# Editing a nanobody against a bacterial phage-related protein

The target was a phage-related protein from bacteria, possibly a single domain of it.

Target sequence: MFIELPRPLYWEGSSKKDFQAFPLAVQKHLGMCLFIVQSGRRPAASKPWHGLGSGVFELVDDHRGNTFRAVYLVRIGNGVHVLHAFQKKSKSGISTPRPDIALITRRLKQVQARYGPHKRQS

Starting nanobody (numbered sequentially, not by an antibody scheme): QLQLVESGGGLVQAGGSLRLSCTASGSVSSMGWFRQGPGKEREFVASIDLDFGYTTYVDSVKGRFTISRDNAKNTLYLQMNSLKSEDTAVYYCAARGPKYDDEAQHWGKGTRVTVSS

Backbone model:
């Protein structure tokens, strides 16, 4: 569909500020990935985020021994919503810290409430 | 209703330059340029991300066209250099309205660019 503009990028809460705290190389890489998502495609760095329904994904960048993540939502409204940007401090590799999960969940619910049931069909 | 007004089209020799402008009547969440050549479908030309300033171009114009925006004037630009006859088209500004409100895509009326050989 070559007649559609990329979908707008919406930053929930402090997620833009948190993303801008990442190293510039990470911002460049994940920013390009977000633009691919805005264009209706799925970048290689993207993985489904399980447990919050369809349409929630995470972008991952391993940069100089650190892991940076940006969690985003598609398929509600006409935008791409960045729910949370954070560096994973645990080296277990098996779970996201509970405060980050709680924040992602809260912001997802806030986005859902803004659009109401009739606008969630994207 | 969001209104988009293009200007800057005209007749130009191959190898020449033009700068297109598009002014939006209200807040927008995204903006870009499309074009429709004679007997062809409307196609994407360029877009600019309003948060990061990221630009995207169709391959045929990369290195020749530059999209930019003046936020203070709510105006989108397309600088077209090294124009070729295949760039002949009506150029359309497109924008999406404000976040959480009018997110549908809107079109300008277009501005005609003719590149003579």
């Amino acid at each position: 569909m070559f007649i559609e503009l990329p979908r707008p990028l919406y930053w929930e809460g402090s997620s833009k500020k948190d993303f801008q705290a990442f190293p510039l190389a990470v911002q460049k890489h994940l920013g390009m990935c977000l633009f691919i998502v805005q264009s209706g495609r799925r970048p290689a760095a993207s993985k489904p985020w399980h447990g919050l329904g369809s349409g929630v994904f995470e972008l991952v960048d391993d940069h100089r021994g650190n892991t940076f993540r940006a969690v985003y939502l598609v398929r509600i409204g006409n935008g791409v919503h960045v729910l949370h940007a954070f560096q994973k401090k645990s080296k277990s590799g098996i779970s996201t810290p509970r405060p980050d999960i709680a924040l992602i969940t809260r912001r997802l619910k806030q986005v859902q409430a803004r659009y109401g049931p009739h606008k969630r069909q994207s | 209703q969001l209104q988009l007004v293009e200007s800057g089209g005209g007749l130009v020799q191959a190898g020449g330059s033009l700068r297109l402008s598009c002014t939006a009547s209200g807040s927008v969440s995204s903006m870009g340029w499309f074009r429709q050549g004679p007997g062809k479908e409307r196609e994407f030309v360029a877009s600019i991300d309003l948060d990061f300033g990221y630009t995207t171009y169709v391959d045929s114009v990369k290195g020749r066209f530059t999209i930019s925006r003046d936020n203070a004037k709510n105006t989108l630009y397309l600088q077209m250099n090294s124009l070729k006859s295949e760039d002949t088209a009506v150029y359309y500004c497109a924008a999406r309205g404000p976040k959480y409100d009018d997110e549908a895509q809107h079109w300008g009326k277009g501005t005609r660019v003719t590149v003579s050989s």

Every structure and outcome here came from a prediction model, and no binding was measured.

## S29->R

The S29->R mutant, edited in the binder's first binding loop (CDR1), was expected to be a weaker binder than the starting design. Serine had rested against target P8, whereas with arginine the model could not place the nanobody reliably. A long, charged side chain may have been a poor fit beside that proline.

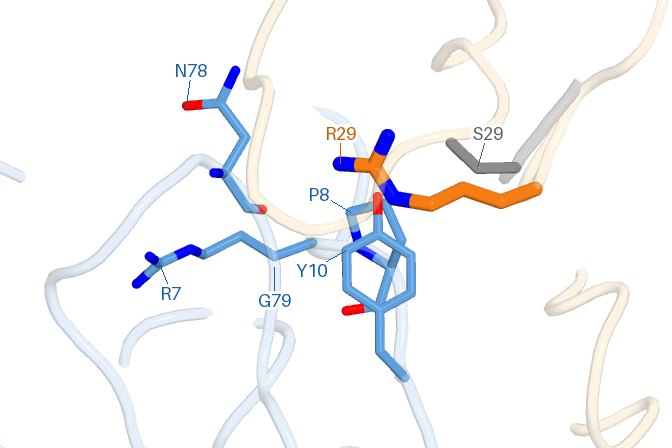
S29->R laid onto the earlier pose near target R7, P8 and Y10, with the old side chain gray, the new one orange and target residues blue. Throughout, dashed lines are the polar contacts of just the one model drawn; the discussion ignores those that don't recur across predictions.

## F52->V

In the binder's CDR2 loop, F52->V left the score about level. Phenylalanine had leaned on target W11 and F19, while the shorter valine found no lasting partner. Contacts with target P6, P8 and G31 also dropped away elsewhere, so the contacts do not explain the tie. The starting design remained the current lead.

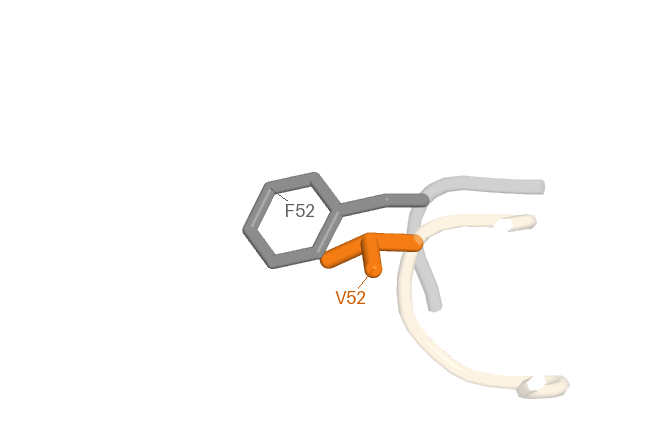
F52->V, with the old binder laid onto the new pose.

## F52->M

The F52->M mutant was expected to bind about as well as the current lead. Methionine, flexible and hydrophobic, reached the same target residues as phenylalanine, W11 and F19. Elsewhere, binder R96 gained packing but came close to the like charge of target R7, and binder Y100 lost its hydrogen bond to target E12. The edit was not kept.

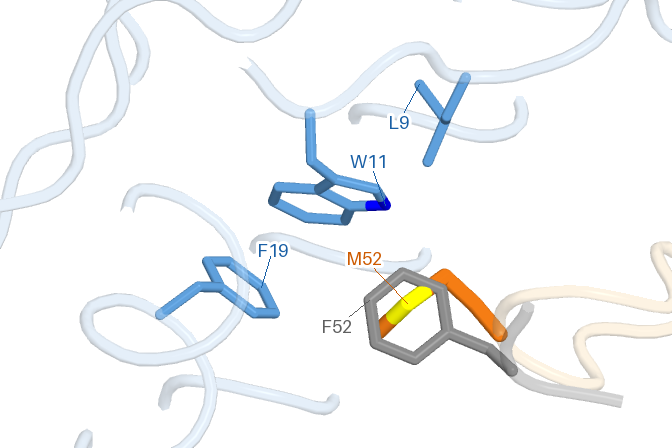
F52->M beside target L9, W11 and F19.

## Y100->D

In the binder's CDR3 loop, Y100->D was inferior by the score. Tyrosine had hydrogen-bonded to target E12 and R114 and lain against H81, R114 and Y115. The mutant gave no dependable complex, plausibly because aspartate lacks the ring's reach and surface and would bring a negative charge toward target E12.

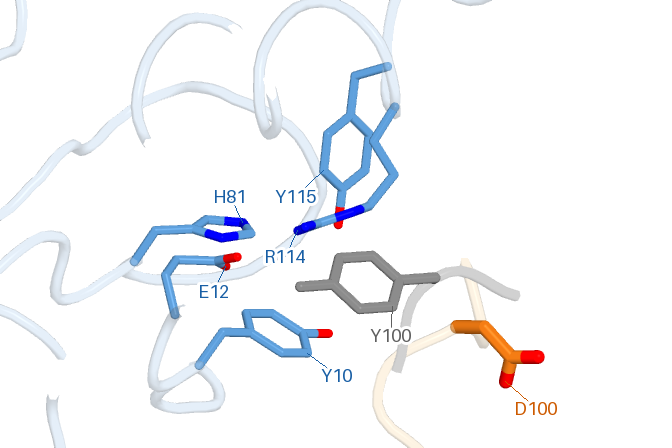
Y100->D among target E12, H81, R114 and Y115.

## D49->R

Weaker binding was expected from D49->R, in CDR2. Aspartate had only grazed target L9 and Q38, yet swapping it for arginine left the binding mode uncertain. With so little contact to lose, the added bulk or reversed charge was the likelier cause.

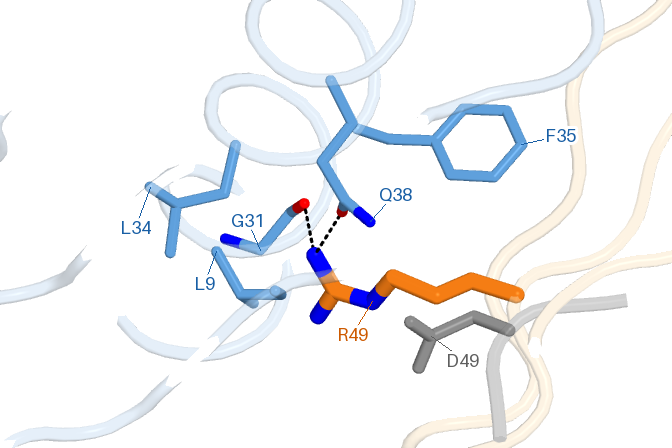
D49->R near target L9, F35 and Q38.

## F52->Y

The F52->Y mutant scored as inferior to the current lead, and its position on the target was unresolved. Tyrosine adds only a hydroxyl to the ring that had met target W11 and F19. Since valine and methionine were tolerated, this hydrophobic patch may have objected to a longer ring system with a polar tip.

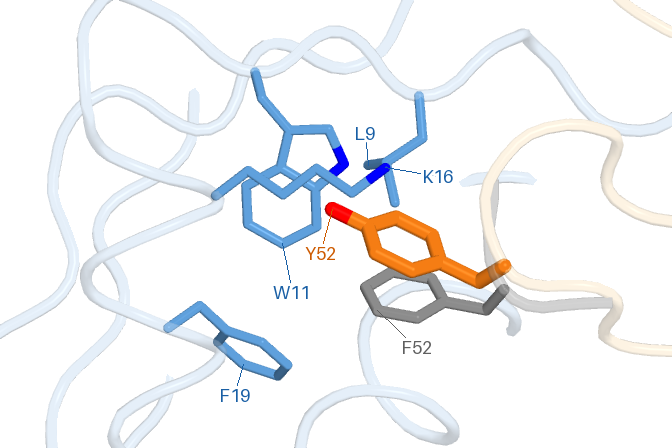
F52->Y laid onto the earlier pose, with target W11, K16 and F19.

## R96->Y

The CDR3 edit R96->Y was expected to give a much stronger binder, and this mutant became the current lead. Arginine had hydrogen-bonded to the backbone of target L5 and touched P8. Tyrosine gave up that bond and packed against both residues. A neutral ring probably suited these nonpolar side chains better than a positive charge close to target R7.

Elsewhere, binder D49 gained contacts with target F35 and Q38, and binder D51 with target L9. Binder T56 and E103 let go of target F35 and Y10, respectively.

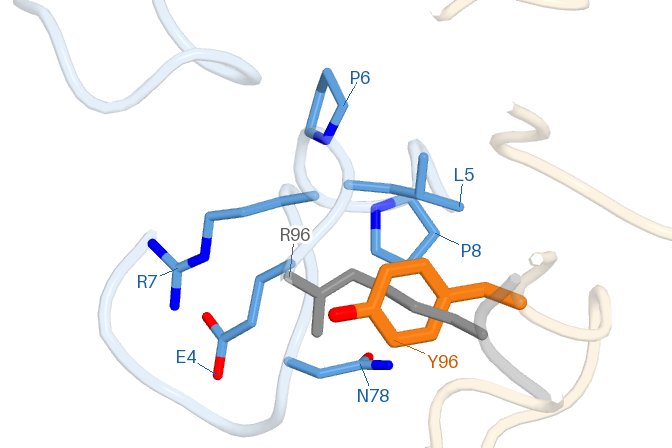
R96->Y alongside target L5, P6, R7 and P8.

## A104->N

Further along CDR3, A104->N was far inferior by the score. Alanine had made no consistent contact with the target, but the asparagine mutant could not be placed with confidence. Contacts offer no explanation, though the larger, polar residue may have disturbed the shape of the loop.

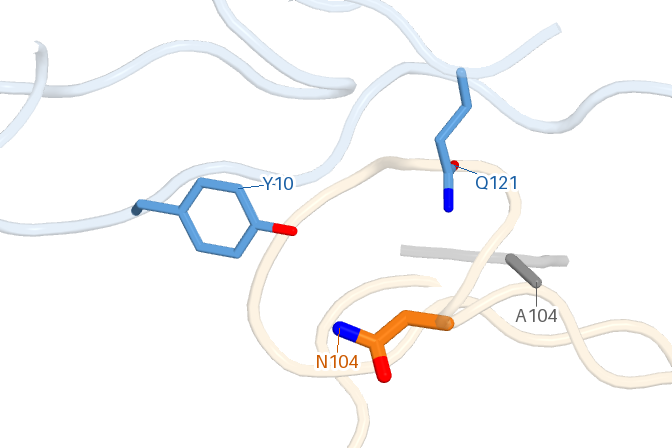
A104->N laid onto the earlier pose, near target Y10 and Q121.

## E103->P

Next door, E103->P was expected to make a much weaker binder. Glutamate had sat against target G77, N78 and Y115, with a hydrogen bond to Y115 and backbone-mediated ones to N78. No trustworthy complex emerged with proline. It has neither a backbone NH nor a polar side chain, and it restricts how a loop bends, so it probably could not sustain that network.

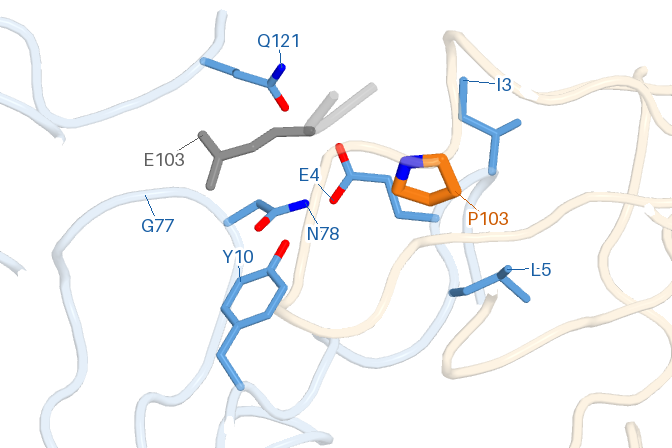
E103->P laid onto the earlier pose, with target Y10, G77 and N78.

## P98->A

The P98->A mutant, also in CDR3, was superior by the score and took over as the current lead. Both proline and alanine merely brushed target Y10, and the differences lay elsewhere. Binder S29 gained a hydrogen bond to the backbone of target L9, and binder S30 and Y96 settled against target P6, although binder F34 lost target I3. Removing the rigid proline may have let the loops seat better.

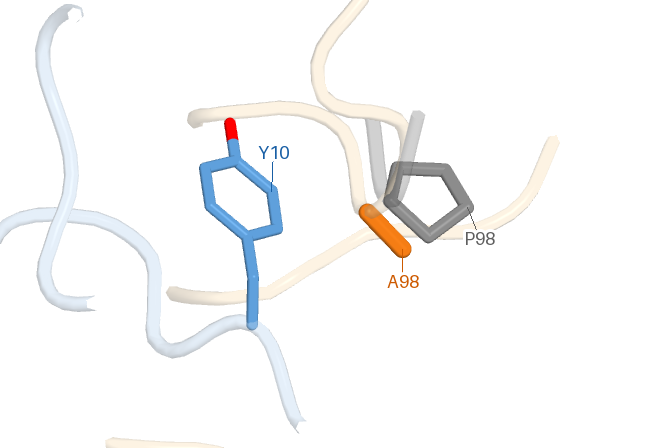
P98->A next to target Y10.

## D49->T

With D49->T, the nanobody was expected to be a stronger binder, and the edit joined the current lead. Aspartate had by then been touching target F35 and hydrogen-bonding to Q38. Threonine dropped that bond but contacted both P6 and F35, suggesting that a small, uncharged residue with a methyl group suited this nonpolar spot.

Binder F34 also recovered target I3, and binder Q105 bonded to the backbone of target L5, while binder S29 and F52 lost contacts with target L9.

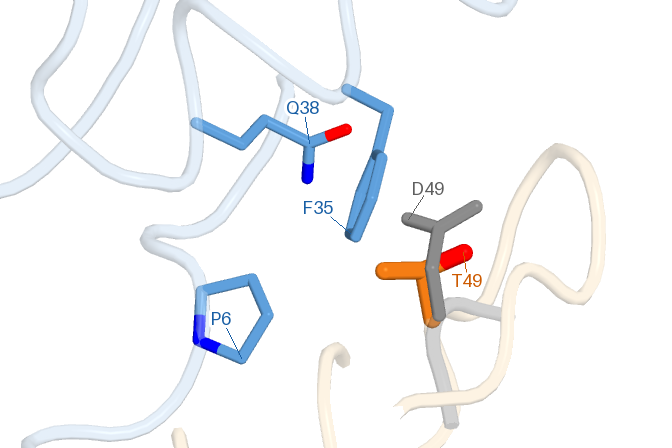
D49->T with target P6, F35 and Q38.

## S30->F

Back in CDR1, S30->F scored as far inferior. Serine had both touched target P6 and hydrogen-bonded to its backbone. Phenylalanine pressed on target L5 and P6 but could not supply that bond. Its bulk apparently unsettled other binder residues too, since T49, Y96 and Q105 each lost an interaction with the same target loop.

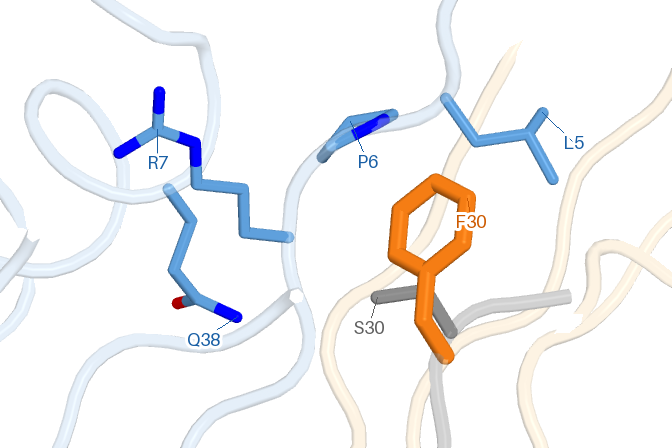
S30->F beside target L5, P6 and R7.

## S30->M

The S30->M mutant was expected to be a weaker binder than the current lead. Methionine stretched across target L5, P6 and P8, but the hydrogen bond was gone. Binder T49 and Y96 lost packing on that loop, while binder F34, S47 and A94 gained some. Flexibility may explain why methionine cost less than phenylalanine.

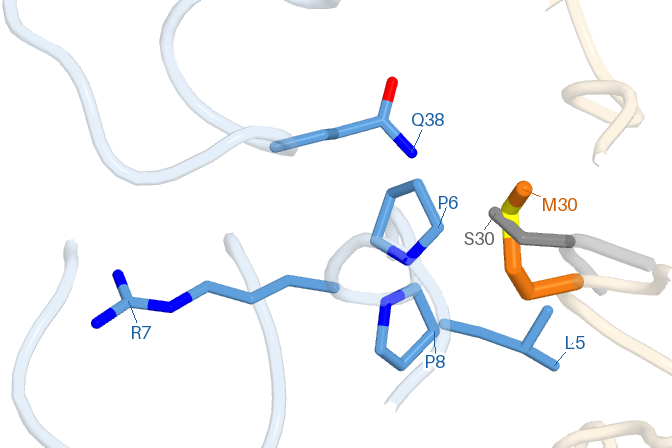
S30->M near target L5, P6 and P8.

## Y96->Q

By the score, Y96->Q was inferior. Tyrosine had covered target L5 through P8, and glutamine kept all of these but P6. Binder E103 also lost its salt bridge to target K119, despite gaining contacts with target Y10 and N78. As with arginine, a flexible polar chain seemed a poorer match for this stretch than a broad ring.

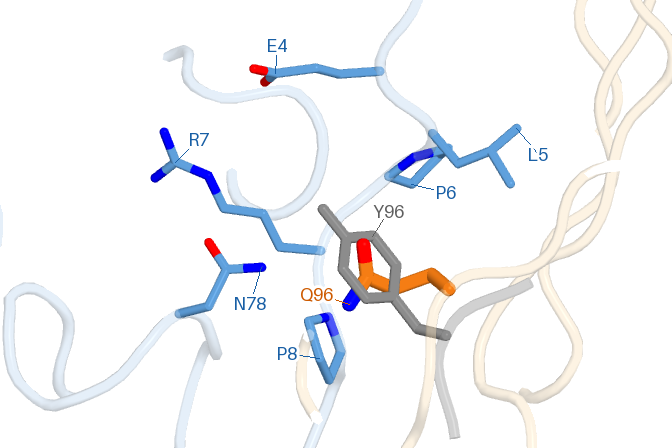
Y96->Q along target L5, P6, R7 and P8.

## S30->A

Trimming the side chain with S30->A was expected to weaken binding. Alanine only skimmed target L5 and P6 and offered no hydrogen bond to the P6 backbone. Binder F34, Y54 and Y96 each lost a contact as well. Because smaller and larger replacements all fell short, serine's hydroxyl was probably what mattered here.

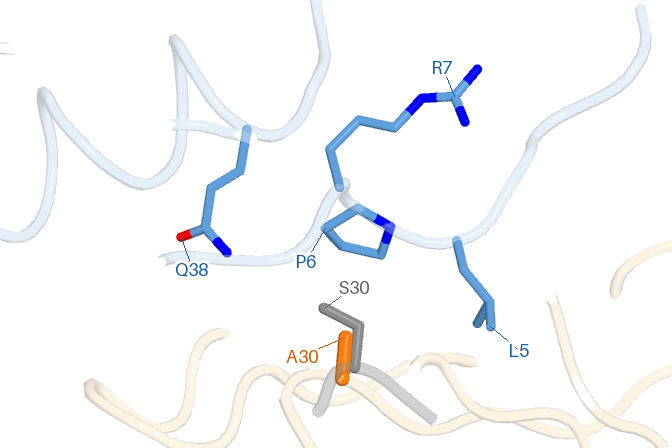
S30->A with target L5, P6 and R7.

## L50->R

The CDR2 edit L50->R was on a par with the current lead by the score and was not carried forward. Neither residue engaged the target consistently, and the other contacts held. The position presumably had enough room and solvent around it to accept a charge.

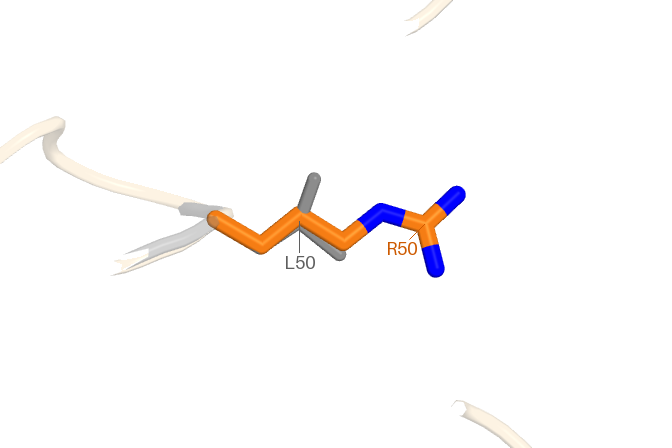
L50->R on the binder.

## S47->W

At the base of CDR2, S47->W was expected to yield a much weaker binder. Serine had lain just within reach of target L5 and P6, and tryptophan made fuller contact with both. Despite some gains elsewhere, binder S30 lost its hydrogen bond and packing with target P6, and binder F34 lost target I3. The large ring probably nudged the target loop out of place.

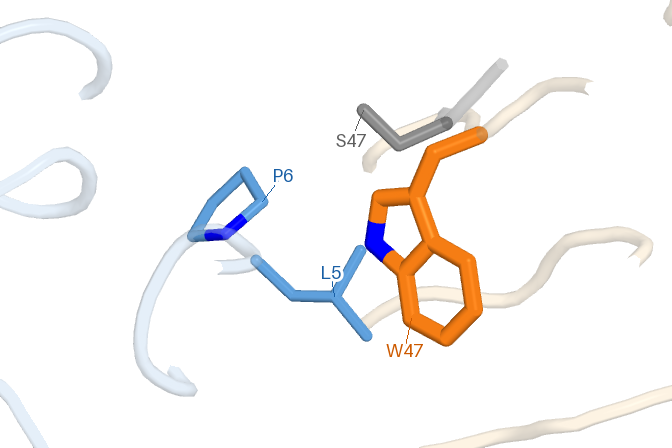
S47->W beside target L5 and P6.

## G32->L

In the binder strand following CDR1, G32->L was far inferior by the score. Glycine had hardly met target L5. Leucine contacted it directly, but binder F34 and Y96 both lost their hold on that residue. This suggests that glycine's lack of a side chain had left a hollow for target L5 to fill.

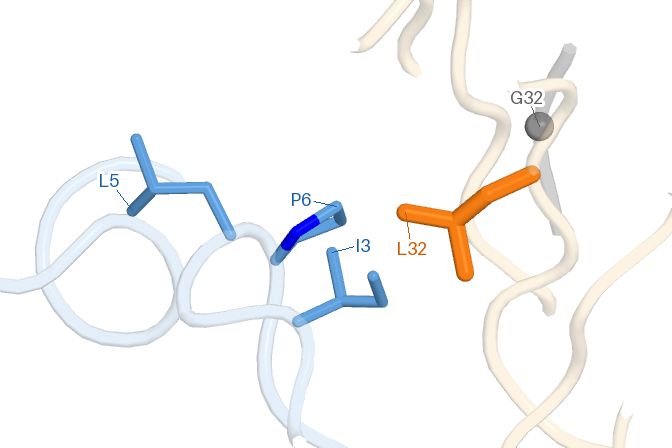
G32->L near target I3, L5 and P6.

## G32->I

The G32->I mutant was expected to be a weaker binder, by a smaller margin than the leucine version. Isoleucine reached target I3 and L5, and binder S30 picked up L5 too. However, binder F34 lost its packing against that leucine, and binder Q105 lost its bond to the L5 backbone. Filling the hollow again seemed to displace more useful interactions.

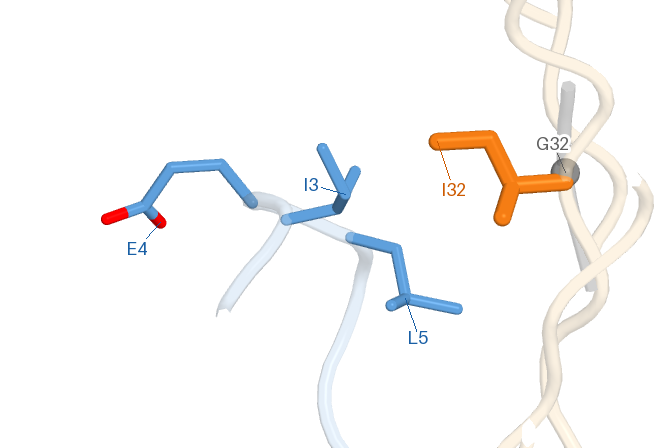
G32->I with target I3, E4 and L5.

## What this target wants from a binder

The best design overall carried R96->Y, P98->A and D49->T. It had a confidently modelled interface and was expected to be a much stronger binder than the start.

Final sequence: QLQLVESGGGLVQAGGSLRLSCTASGSVSSMGWFRQGPGKEREFVASITLDFGYTTYVDSVKGRFTISRDNAKNTLYLQMNSLKSEDTAVYYCAAYGAKYDDEAQHWGKGTRVTVSS

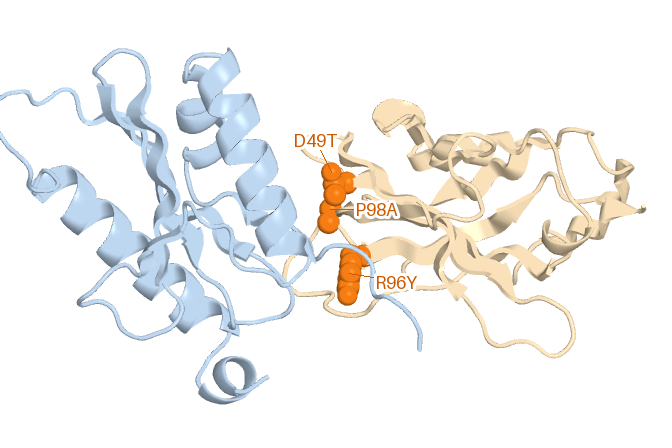
The final complex, with the target pale blue, the binder pale orange and the side chains changed by R96->Y, P98->A and D49->T as orange spheres.

The predictions favored a binder that cradled the target loop from F2 to P8. On the binder, that meant an aromatic ring at 96, a small uncharged threonine at 49, and hydrogen bonds from S30 and Q105 to the target backbone. Binder F34 lay against target I3 and L5, while the small binder residues G32 and S47 appeared to leave room for the loop.

Around that core, they favored binder Y100 against target Y10, R114 and Y115, and binder E103 against target N78 and K119, with alanine at binder positions 98 and 104. Position 52, facing target W11 and F19, accepted several nonpolar side chains. Binder D51 paired with target K16, and binder Y54 lay on the helix bearing target M32 and F35, though neither was varied.

The predictions argued against bulk at binder positions 30, 32 and 47, arginine at 29 or 49, tyrosine at 52, aspartate at 100, proline at 103 and asparagine at 104. Around the target loop, a larger side chain often gained contacts of its own while costing its neighbours theirs.